Mutations of a nanobody designed against a MoaD/ThiS family protein

Target, a MoaD/ThiS family protein from Desulfurococcaceae archaeon: MVVVRLHGVLKEEVGLKELEVDGANLGEVLQKLPDKAREILRKYSKYLVFLVSGRVVYDTGTPLKPEDVVDVTLFVGGGST

Starting binder, a nanobody (VHH), numbered sequentially along its chain: QVQLVETGGGLVQAGGSLRLSCAASGNTSGIIVTGWFRQAPGKQRELVAAIYSDGHIKYADSVKGRFTISRDNTKGSVYLQMNSLKPEDTAVYYCAALSLSGSGYLRQYWGRGTQVTVSS

Co-folded model of the target and the binder:
Amino acid sequence: MVVVRLHGVLKEEVGLKELEVDGANLGEVLQKLPDKAREILRKYSKYLVFLVSGRVVYDTGTPLKPEDVVDVTLFVGGGST
Amino acid sequence: QVQLVETGGGLVQAGGSLRLSCAASGNTSGIIVTGWFRQAPGKQRELVAAIYSDGHIKYADSVKGRFTISRDNTKGSVYLQMNSLKPEDTAVYYCAALSLSGSGYLRQYWGRGTQVTVSS
């Protein structure tokens, strides 16, 4: 089980800070997220930033180990300070 | 805390060039992406270019081939070289950085902005 952490507006809209998901790589983990989480990530897809254990990742084929943490956040130009 | 300071804005004729600089200070060790956003009057703030800690780079389609983002690893400064400027590039340009704390919290920081005005 890999831990997926949601940040900022992603956390607020999904309503969960953390999810545990089975997957051998980032793509599998993302596909196995609950429907609400997947919908919210799709909504913000152009702005997503993924981290695997603190390192930025772009490749959905990136392999994951059970001890890895996937952080999902946004890099956006929102109107807040 | 991270403080970002932009320099290099100004008035330039269409077809000209400017180089923006973003200096970061404070607790900068957690920065994972630094980038440039711009906001024209009456428009939303939009991403222009970003450089990630692993060296990956993104550009908005409207600036590809004209703008170049880079980082000076010695100084830790991030630059935006803007060539072939158009009146449509007129905006306040903001430096922004996304930082990961040791406790796993992510936070985005903003500079005060620098005005770029491109006259025809």
């Amino acid at each position: 089980m890999v831990v997926v952490r949601l940040h900022g507006v992603l956390k607020e809209e999904v309503g969960l800070k953390e999810l545990e998901v089975d997957g051998a790589n980032l793509g599998e983990v993302l596909q196995k997220l609950p429907d609400k989480a997947r919908e919210i990530l799709r909504k913000y897809s152009k702005y997503l930033v993924f981290l695997v254990s603190g390192r930025v990742v772009y490749d959905t084929g990136t392999p994951l180990k059970p001890e890895d943490v996937v952080d999902v956040t946004l890099f956006v130009g929102g109107g807040s300070t | 805390q991270v403080q970002l300071v932009e320099t290099g804005g100004g008035l330039v004729q269409a077809g000209g060039s400017l180089r923006l600089s973003c200096a970061a200070s404070g607790n900068t060790s957690g920065i994972i992406v630094t980038g440039w956003f711009r906001q024209a009057p009456g428009k939303q703030r939009e991403l222009v270019a970003a450089i990630y800690s692993d060296g990956h780079i993104k550009y908005a389609d409207s600036v590809k081939g004209r703008f170049t983002i880079s980082r000076d690893n010695t100084k830790g400064s991030v630059y935006l070289q803007m060539n072939s400027l158009k009146p449509e590039d007129t905006a306040v340009y903001y430096c922004a950085a996304l930082s990961l704390s040791g406790s796993g919290y992510l936070r985005q920081y903003w500079g005060r902005g620098t005005q770029v005005t491109v006259s025809s």

All structures, and all gains, losses and neutral effects on binding, were computed rather than measured.

1. With Val33 to Pro in place in CDR1, predicted binding fell relative to the starting design. The valine had rested against target Phe75, whereas the proline candidate could not be placed on the target with confidence. Proline lacks a backbone NH and restricts the chain, which may have disturbed the surface that received this aromatic ring.

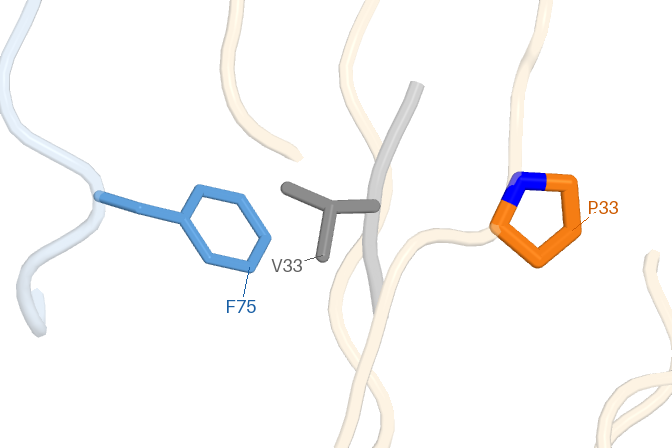
Binder Val33 to Pro near target Phe75, with the old side chain in gray, the new one in orange and target residues in blue. Here and below, any dashes link polar atoms that lie close in one sampled model; the discussion ignores those that don't recur across predictions.

2. Of the starting design and the Val33 to Phe candidate, the better predicted binder was the starting design. The valine's contact with target Phe75 gave way to an uncertain complex. Since both proline and a large aromatic ring fared poorly, the position probably needed the compact, branched shape of valine as well as its hydrophobicity.

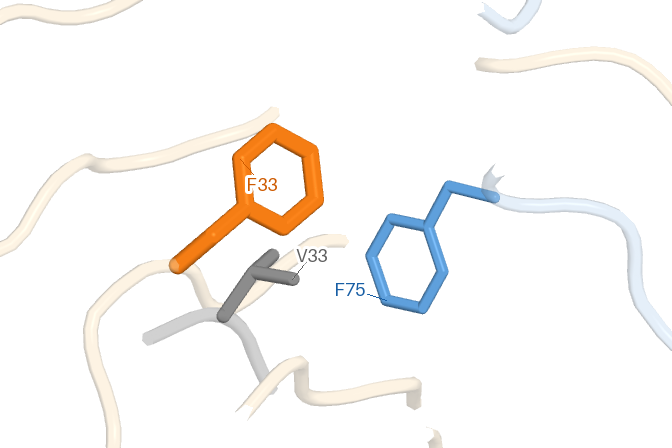
Binder Val33 to Phe, shown with target Phe75.

3. Predicted binding after Tyr105 to Asp, in CDR3, remained comparable to that of the starting design. Neither the aromatic ring nor the short acidic side chain made a lasting contact with the target, so there was apparently little to lose and nothing gained.

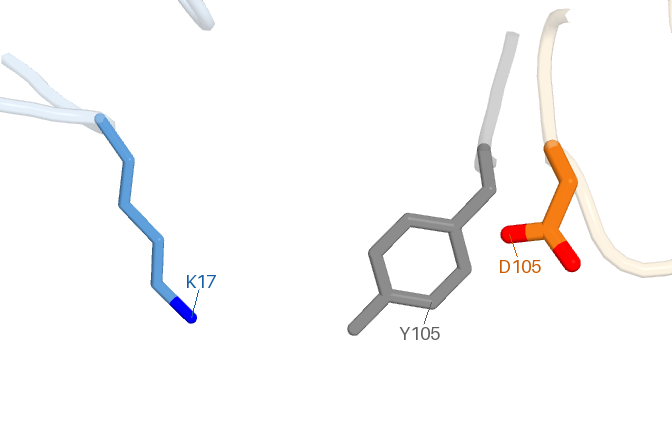
Binder Tyr105 to Asp, shown with target Lys17.

4. Together, Gly35 to Met (CDR1), Asp54 to Ala (CDR2) and Ala96 to Trp (CDR3) greatly weakened predicted binding. Ala96 had lain against target Phe75, Gly35 had grazed the same ring, and Asp54 had lightly contacted target Val56 and Tyr58. No reliable complex emerged for the candidate. Two bulky side chains may have filled the space that Phe75 occupied, although the mutations were not tested separately.

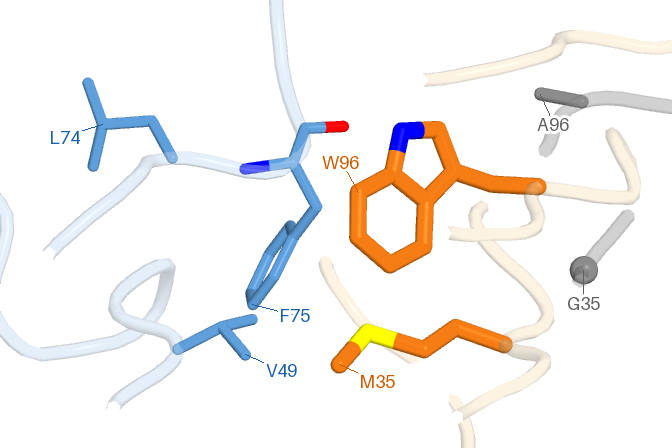
Binder Ala96 to Trp and Gly35 to Met, shown with target Val49, Leu74 and Phe75.

5. As a result of Tyr105 to Gln, predicted affinity was neither gained nor lost. Like the tyrosine, the neutral, polar glutamine found no stable partner on the target, suggesting again that the ring contributed little.

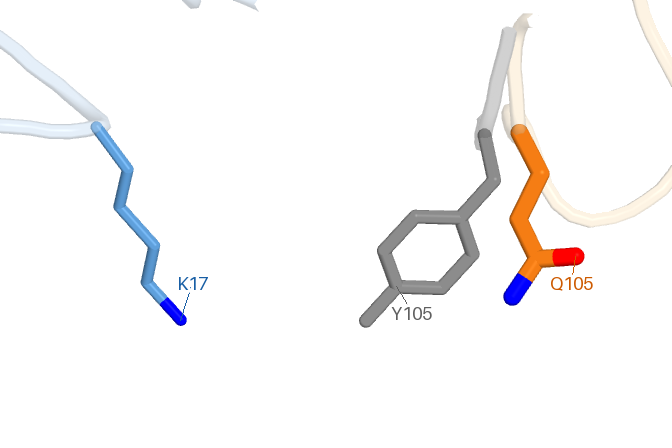
Binder Tyr105 to Gln, shown with target Lys17.

6. With Gly104 to Asn in place in CDR3, predicted binding stayed level. The glycine had made no persistent contact, while the asparagine reached target Arg5. This added contact brought no evident benefit, and the starting design remained the best design so far.

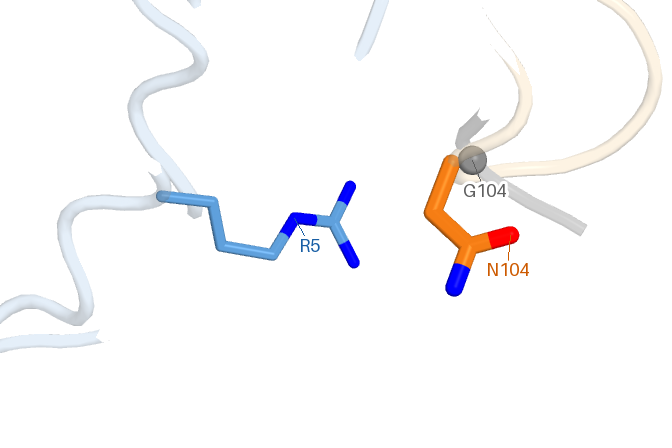
Binder Gly104 to Asn, shown with target Arg5.

7. Of the starting design and a candidate combining Ile32 to Phe and Val33 to Pro (CDR1) with Leu98 to Val (CDR3), the better predicted binder was the starting design, by a wide margin. Ile32 had contacted target Leu51 and Val56, Val33 had met Phe75, and Leu98 had touched both Val49 and Phe75. The candidate's position on the target was uncertain. Proline had already been unfavorable alone, but the further loss could not be assigned to either accompanying mutation.

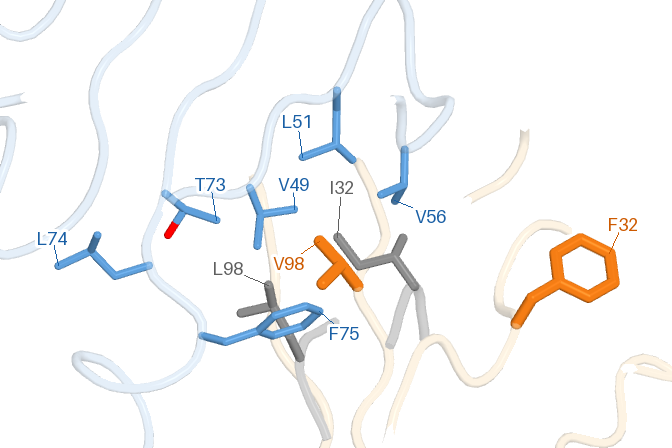
Binder Leu98 to Val and Ile32 to Phe, shown with target Val49, Leu51, Val56, Thr73, Leu74 and Phe75.

8. Predicted binding after Lys58 to Phe, in CDR2, remained comparable. The lysine had brushed target Lys46, Leu48 and Tyr58, and the phenylalanine kept only a glancing contact with Lys46. The position appeared too peripheral for a hydrophobic ring to become usefully buried.

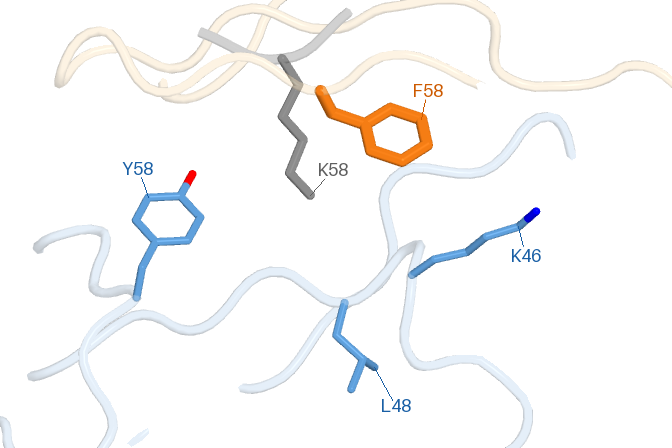
Binder Lys58 to Phe, shown with target Lys46, Leu48 and Tyr58.

9. Ser53 to Val, in CDR2, had no appreciable effect on predicted binding. The serine had only skimmed target Val56, and the valine made no consistent contact. Elsewhere, binder Leu106 lost its contact with target Leu51, apparently at little cost.

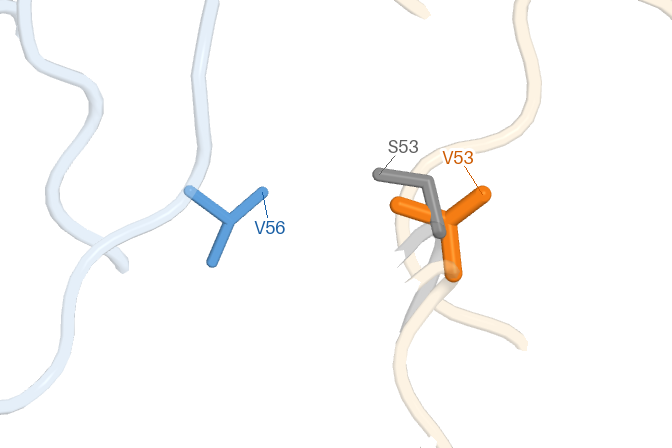
Binder Ser53 to Val, shown with target Val56.

10. As a result of Tyr105 to Asn, predicted affinity was essentially unchanged. Asparagine, like tyrosine, aspartate and glutamine before it, did not steadily engage the target. The position thus tolerated varied side chains, and the starting design was retained.

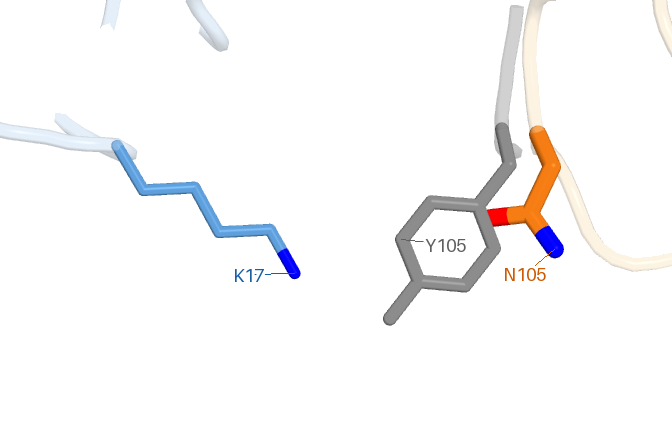
Binder Tyr105 to Asn, shown with target Lys17.

11. With Ile32 to Val in place in CDR1, predicted binding rose. Valine, shorter by a methylene group, kept the isoleucine's hydrophobic contacts with target Leu51, in a strand, and Val56, in a loop. The smaller side chain may have fitted more easily, but the unchanged contacts did not explain the gain. This candidate became the best design so far, and Val32 was carried forward.

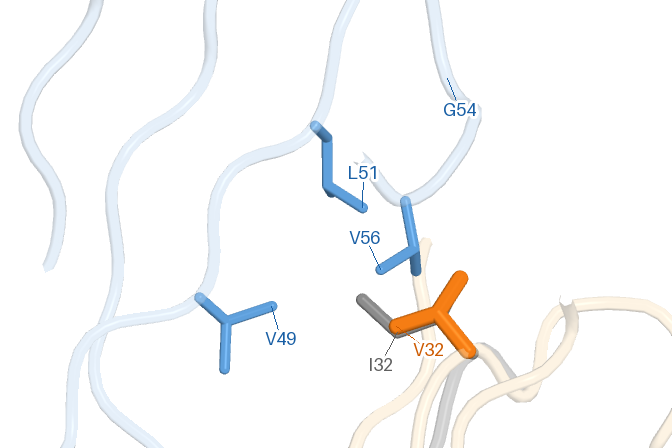
Binder Ile32 to Val, shown with target Val49, Leu51, Gly54 and Val56.

12. Of the best design so far and a candidate carrying Gly35 to Asn, Asp54 to Asn and Leu98 to Tyr, the former was by far the better predicted binder. Leu98 had nestled against target Val49 and Phe75, with Gly35 just reaching Phe75 and Asp54 just reaching target Val56. The candidate yielded no dependable binding mode. Larger, more polar side chains at positions 35 and 98 may have crowded the hydrophobic site around Phe75, though no single mutation could be blamed.

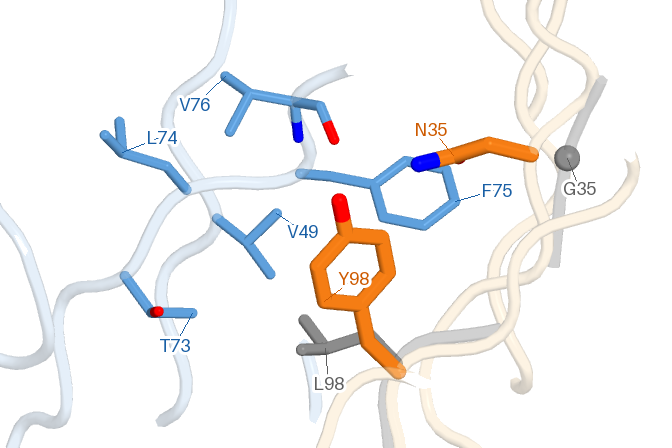
Binder Leu98 to Tyr and Gly35 to Asn, with the candidate superimposed on the earlier design's pose, shown with target Val49, Thr73, Leu74, Phe75 and Val76.

13. Predicted binding after Val33 to Glu, Tyr52 to Ala (CDR2) and Leu106 to Pro (CDR3) deteriorated. Val33 had contacted target Phe75, Tyr52 had covered Val49, Val56 and Tyr58, and Leu106 had lain against His7, Leu51 and Thr73. The new complex could not be modelled confidently. Each mutation offered a plausible cause: a charge beside Phe75, the removal of a broad aromatic surface, or a constrained CDR3 backbone.

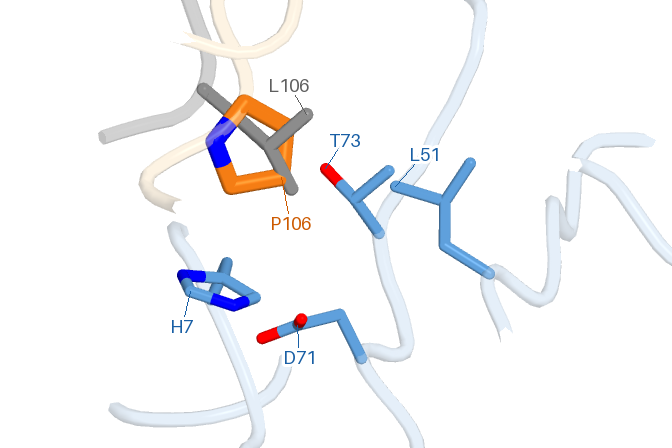
Binder Leu106 to Pro, shown with target His7, Leu51, Asp71 and Thr73.

14. Gly35 to Ile, Tyr52 to Phe and Ala97 to Gly (CDR3) together sharply weakened predicted binding. Gly35 and Ala97 had been in marginal contact with target Phe75, and Tyr52 had spanned target Val49, Val56 and Tyr58. The candidate had no well-defined placement. Every replacement of Gly35 so far had accompanied a large loss, consistent with a need for room beside Phe75, but each had come with other mutations.

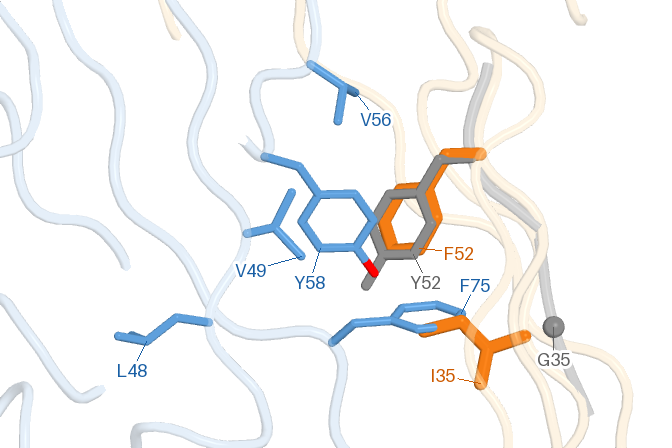
Binder Tyr52 to Phe and Gly35 to Ile, with the candidate superimposed on the earlier design's pose, shown with target Leu48, Val49, Val56, Tyr58 and Phe75.

15. As a result of His56 to Val (CDR2), Leu98 to Val and Tyr105 to Glu, predicted affinity was gained. Binder Val56 kept the histidine's contact with target Tyr58, while Val98 retained Phe75 but no longer reached Val49. Unlike the tyrosine, Glu105 lightly touched target His7 and Lys11. The backbone of binder Leu106 gained a hydrogen bond to target His7, and binder Lys58 lost one to the backbone of target Lys46. Closer engagement of CDR3 near His7 may have helped, but credit could not be divided among the mutations. All three were carried forward in the new best design so far.

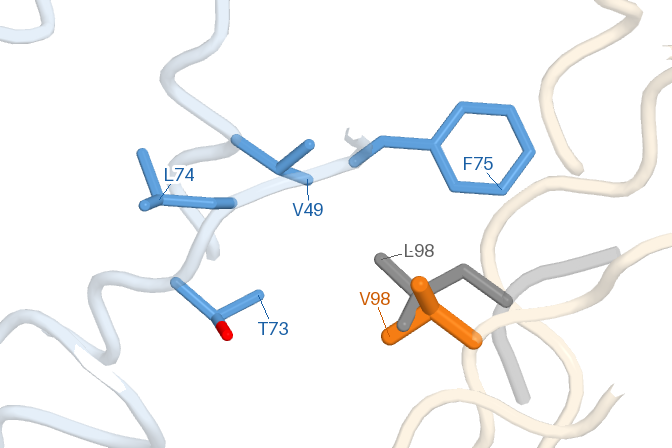
Binder Leu98 to Val, shown with target Val49, Thr73, Leu74 and Phe75.

16. With Tyr52 to Ser in place, predicted binding fell steeply. The tyrosine had rested on target Tyr58, whereas the serine met target Val56 and the binder shifted. Binder Val33 left Phe75 for target Val56, and framework Phe37 lost target Val76 and Gly77. New contacts, from binder Lys58 to target Tyr58 and a hydrogen bond from binder Gln44 to target Tyr47, did not compensate. The tyrosine side chain probably helped to hold the whole interface in register.

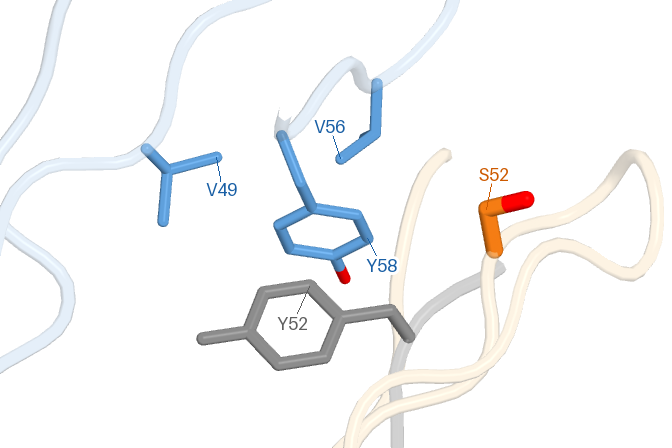
Binder Tyr52 to Ser, shown with target Val49, Val56 and Tyr58.

17. Of the best design so far and the Ser99 to Ala candidate, the better predicted binder was the candidate. Neither side chain at this CDR3 position steadily contacted the target. However, binder Glu105 now formed a salt bridge with Lys11 in a target helix, while binder Val32 lost its contact with target Val56. Removing the hydroxyl may have acted indirectly, letting the loop settle with the opposite charges paired. Ala99 was carried forward.

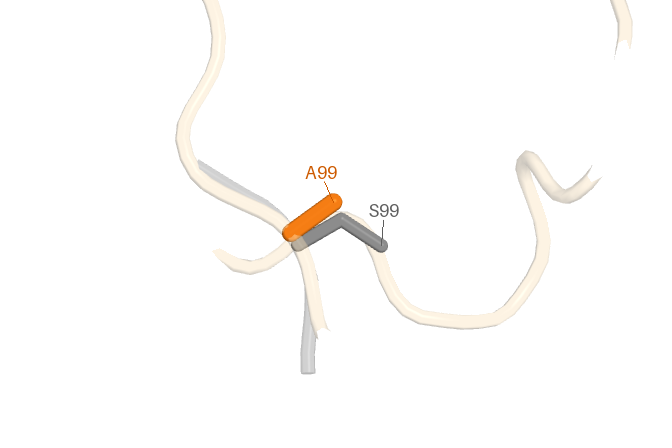
Binder Ser99 to Ala, with no target residue close enough to be drawn.

18. Predicted binding after Leu106 to Ile deteriorated markedly. Isoleucine kept the contacts with target His7 and Thr73 and added Asp71, and binder Leu100 reached target Leu51. However, the backbone hydrogen bond to His7 and the salt bridge from binder Glu105 to target Lys11 both disappeared. Branching closer to the backbone may have altered the loop geometry on which these polar interactions depended, and the mutation was not kept.

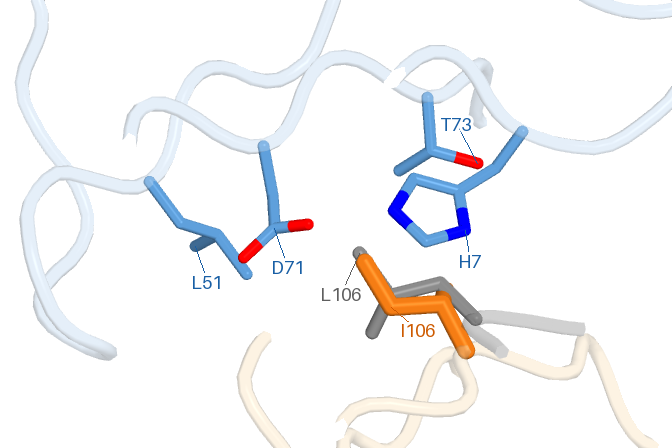
Binder Leu106 to Ile, shown with target His7, Leu51, Asp71 and Thr73.

The best design overall was candidate 17, which carried Ile32 to Val, His56 to Val, Leu98 to Val, Ser99 to Ala and Tyr105 to Glu. Its interface was modelled with confidence, and it was predicted to bind far better than the starting design.

Final binder: QVQLVETGGGLVQAGGSLRLSCAASGNTSGIVVTGWFRQAPGKQRELVAAIYSDGVIKYADSVKGRFTISRDNTKGSVYLQMNSLKPEDTAVYYCAAVALSGSGELRQYWGRGTQVTVSS

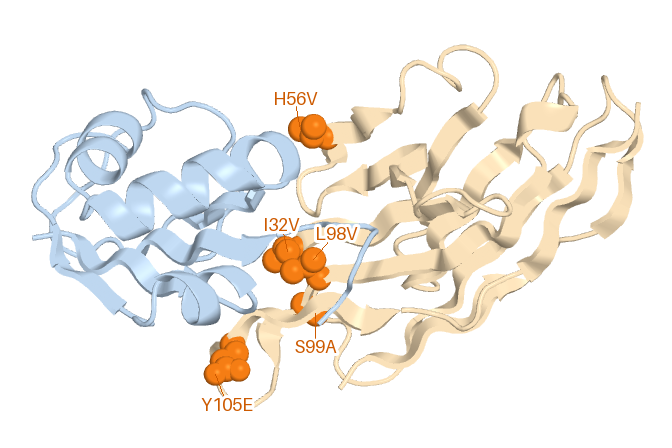
The whole final complex, with the target in pale blue, the binder in pale orange and the side chains that differ from the start as orange spheres.

The predictions favored a binder built around target Phe75. Compact hydrophobic residues (Val33, Ala50, Ala96 and Val98) surrounded this ring, together with Phe37, Leu47 and Gln108. Gln108 also hydrogen-bonded to the backbone of target Val76, while framework Phe37, Arg45 and Trp110 lay along the target loop at Val76 and Gly77. These framework contacts and that of Gln108 were never probed by mutation.

Around this core, the predictions favored valine at binder position 32 against target Leu51, and tyrosine at 52 against target Val49 and Tyr58. Target Tyr58 was also met by binder Val56 and by a hydrogen bond from binder Asp54. In CDR3, they favored leucine at 106 against target His7 and Thr73, with its backbone bonded to His7, and alanine at 99, alongside a glutamate at 105 able to reach target Lys11.

The predictions disfavored proline or phenylalanine at binder position 33, serine at 52 and isoleucine at 106. Enlarging Gly35 or Ala96, or placing tyrosine at 98, also appeared risky, although that evidence came only from combined mutations. Overall, they favored leaving room for target Phe75 and preserving the polar interactions of CDR3 over adding bulk or peripheral contacts.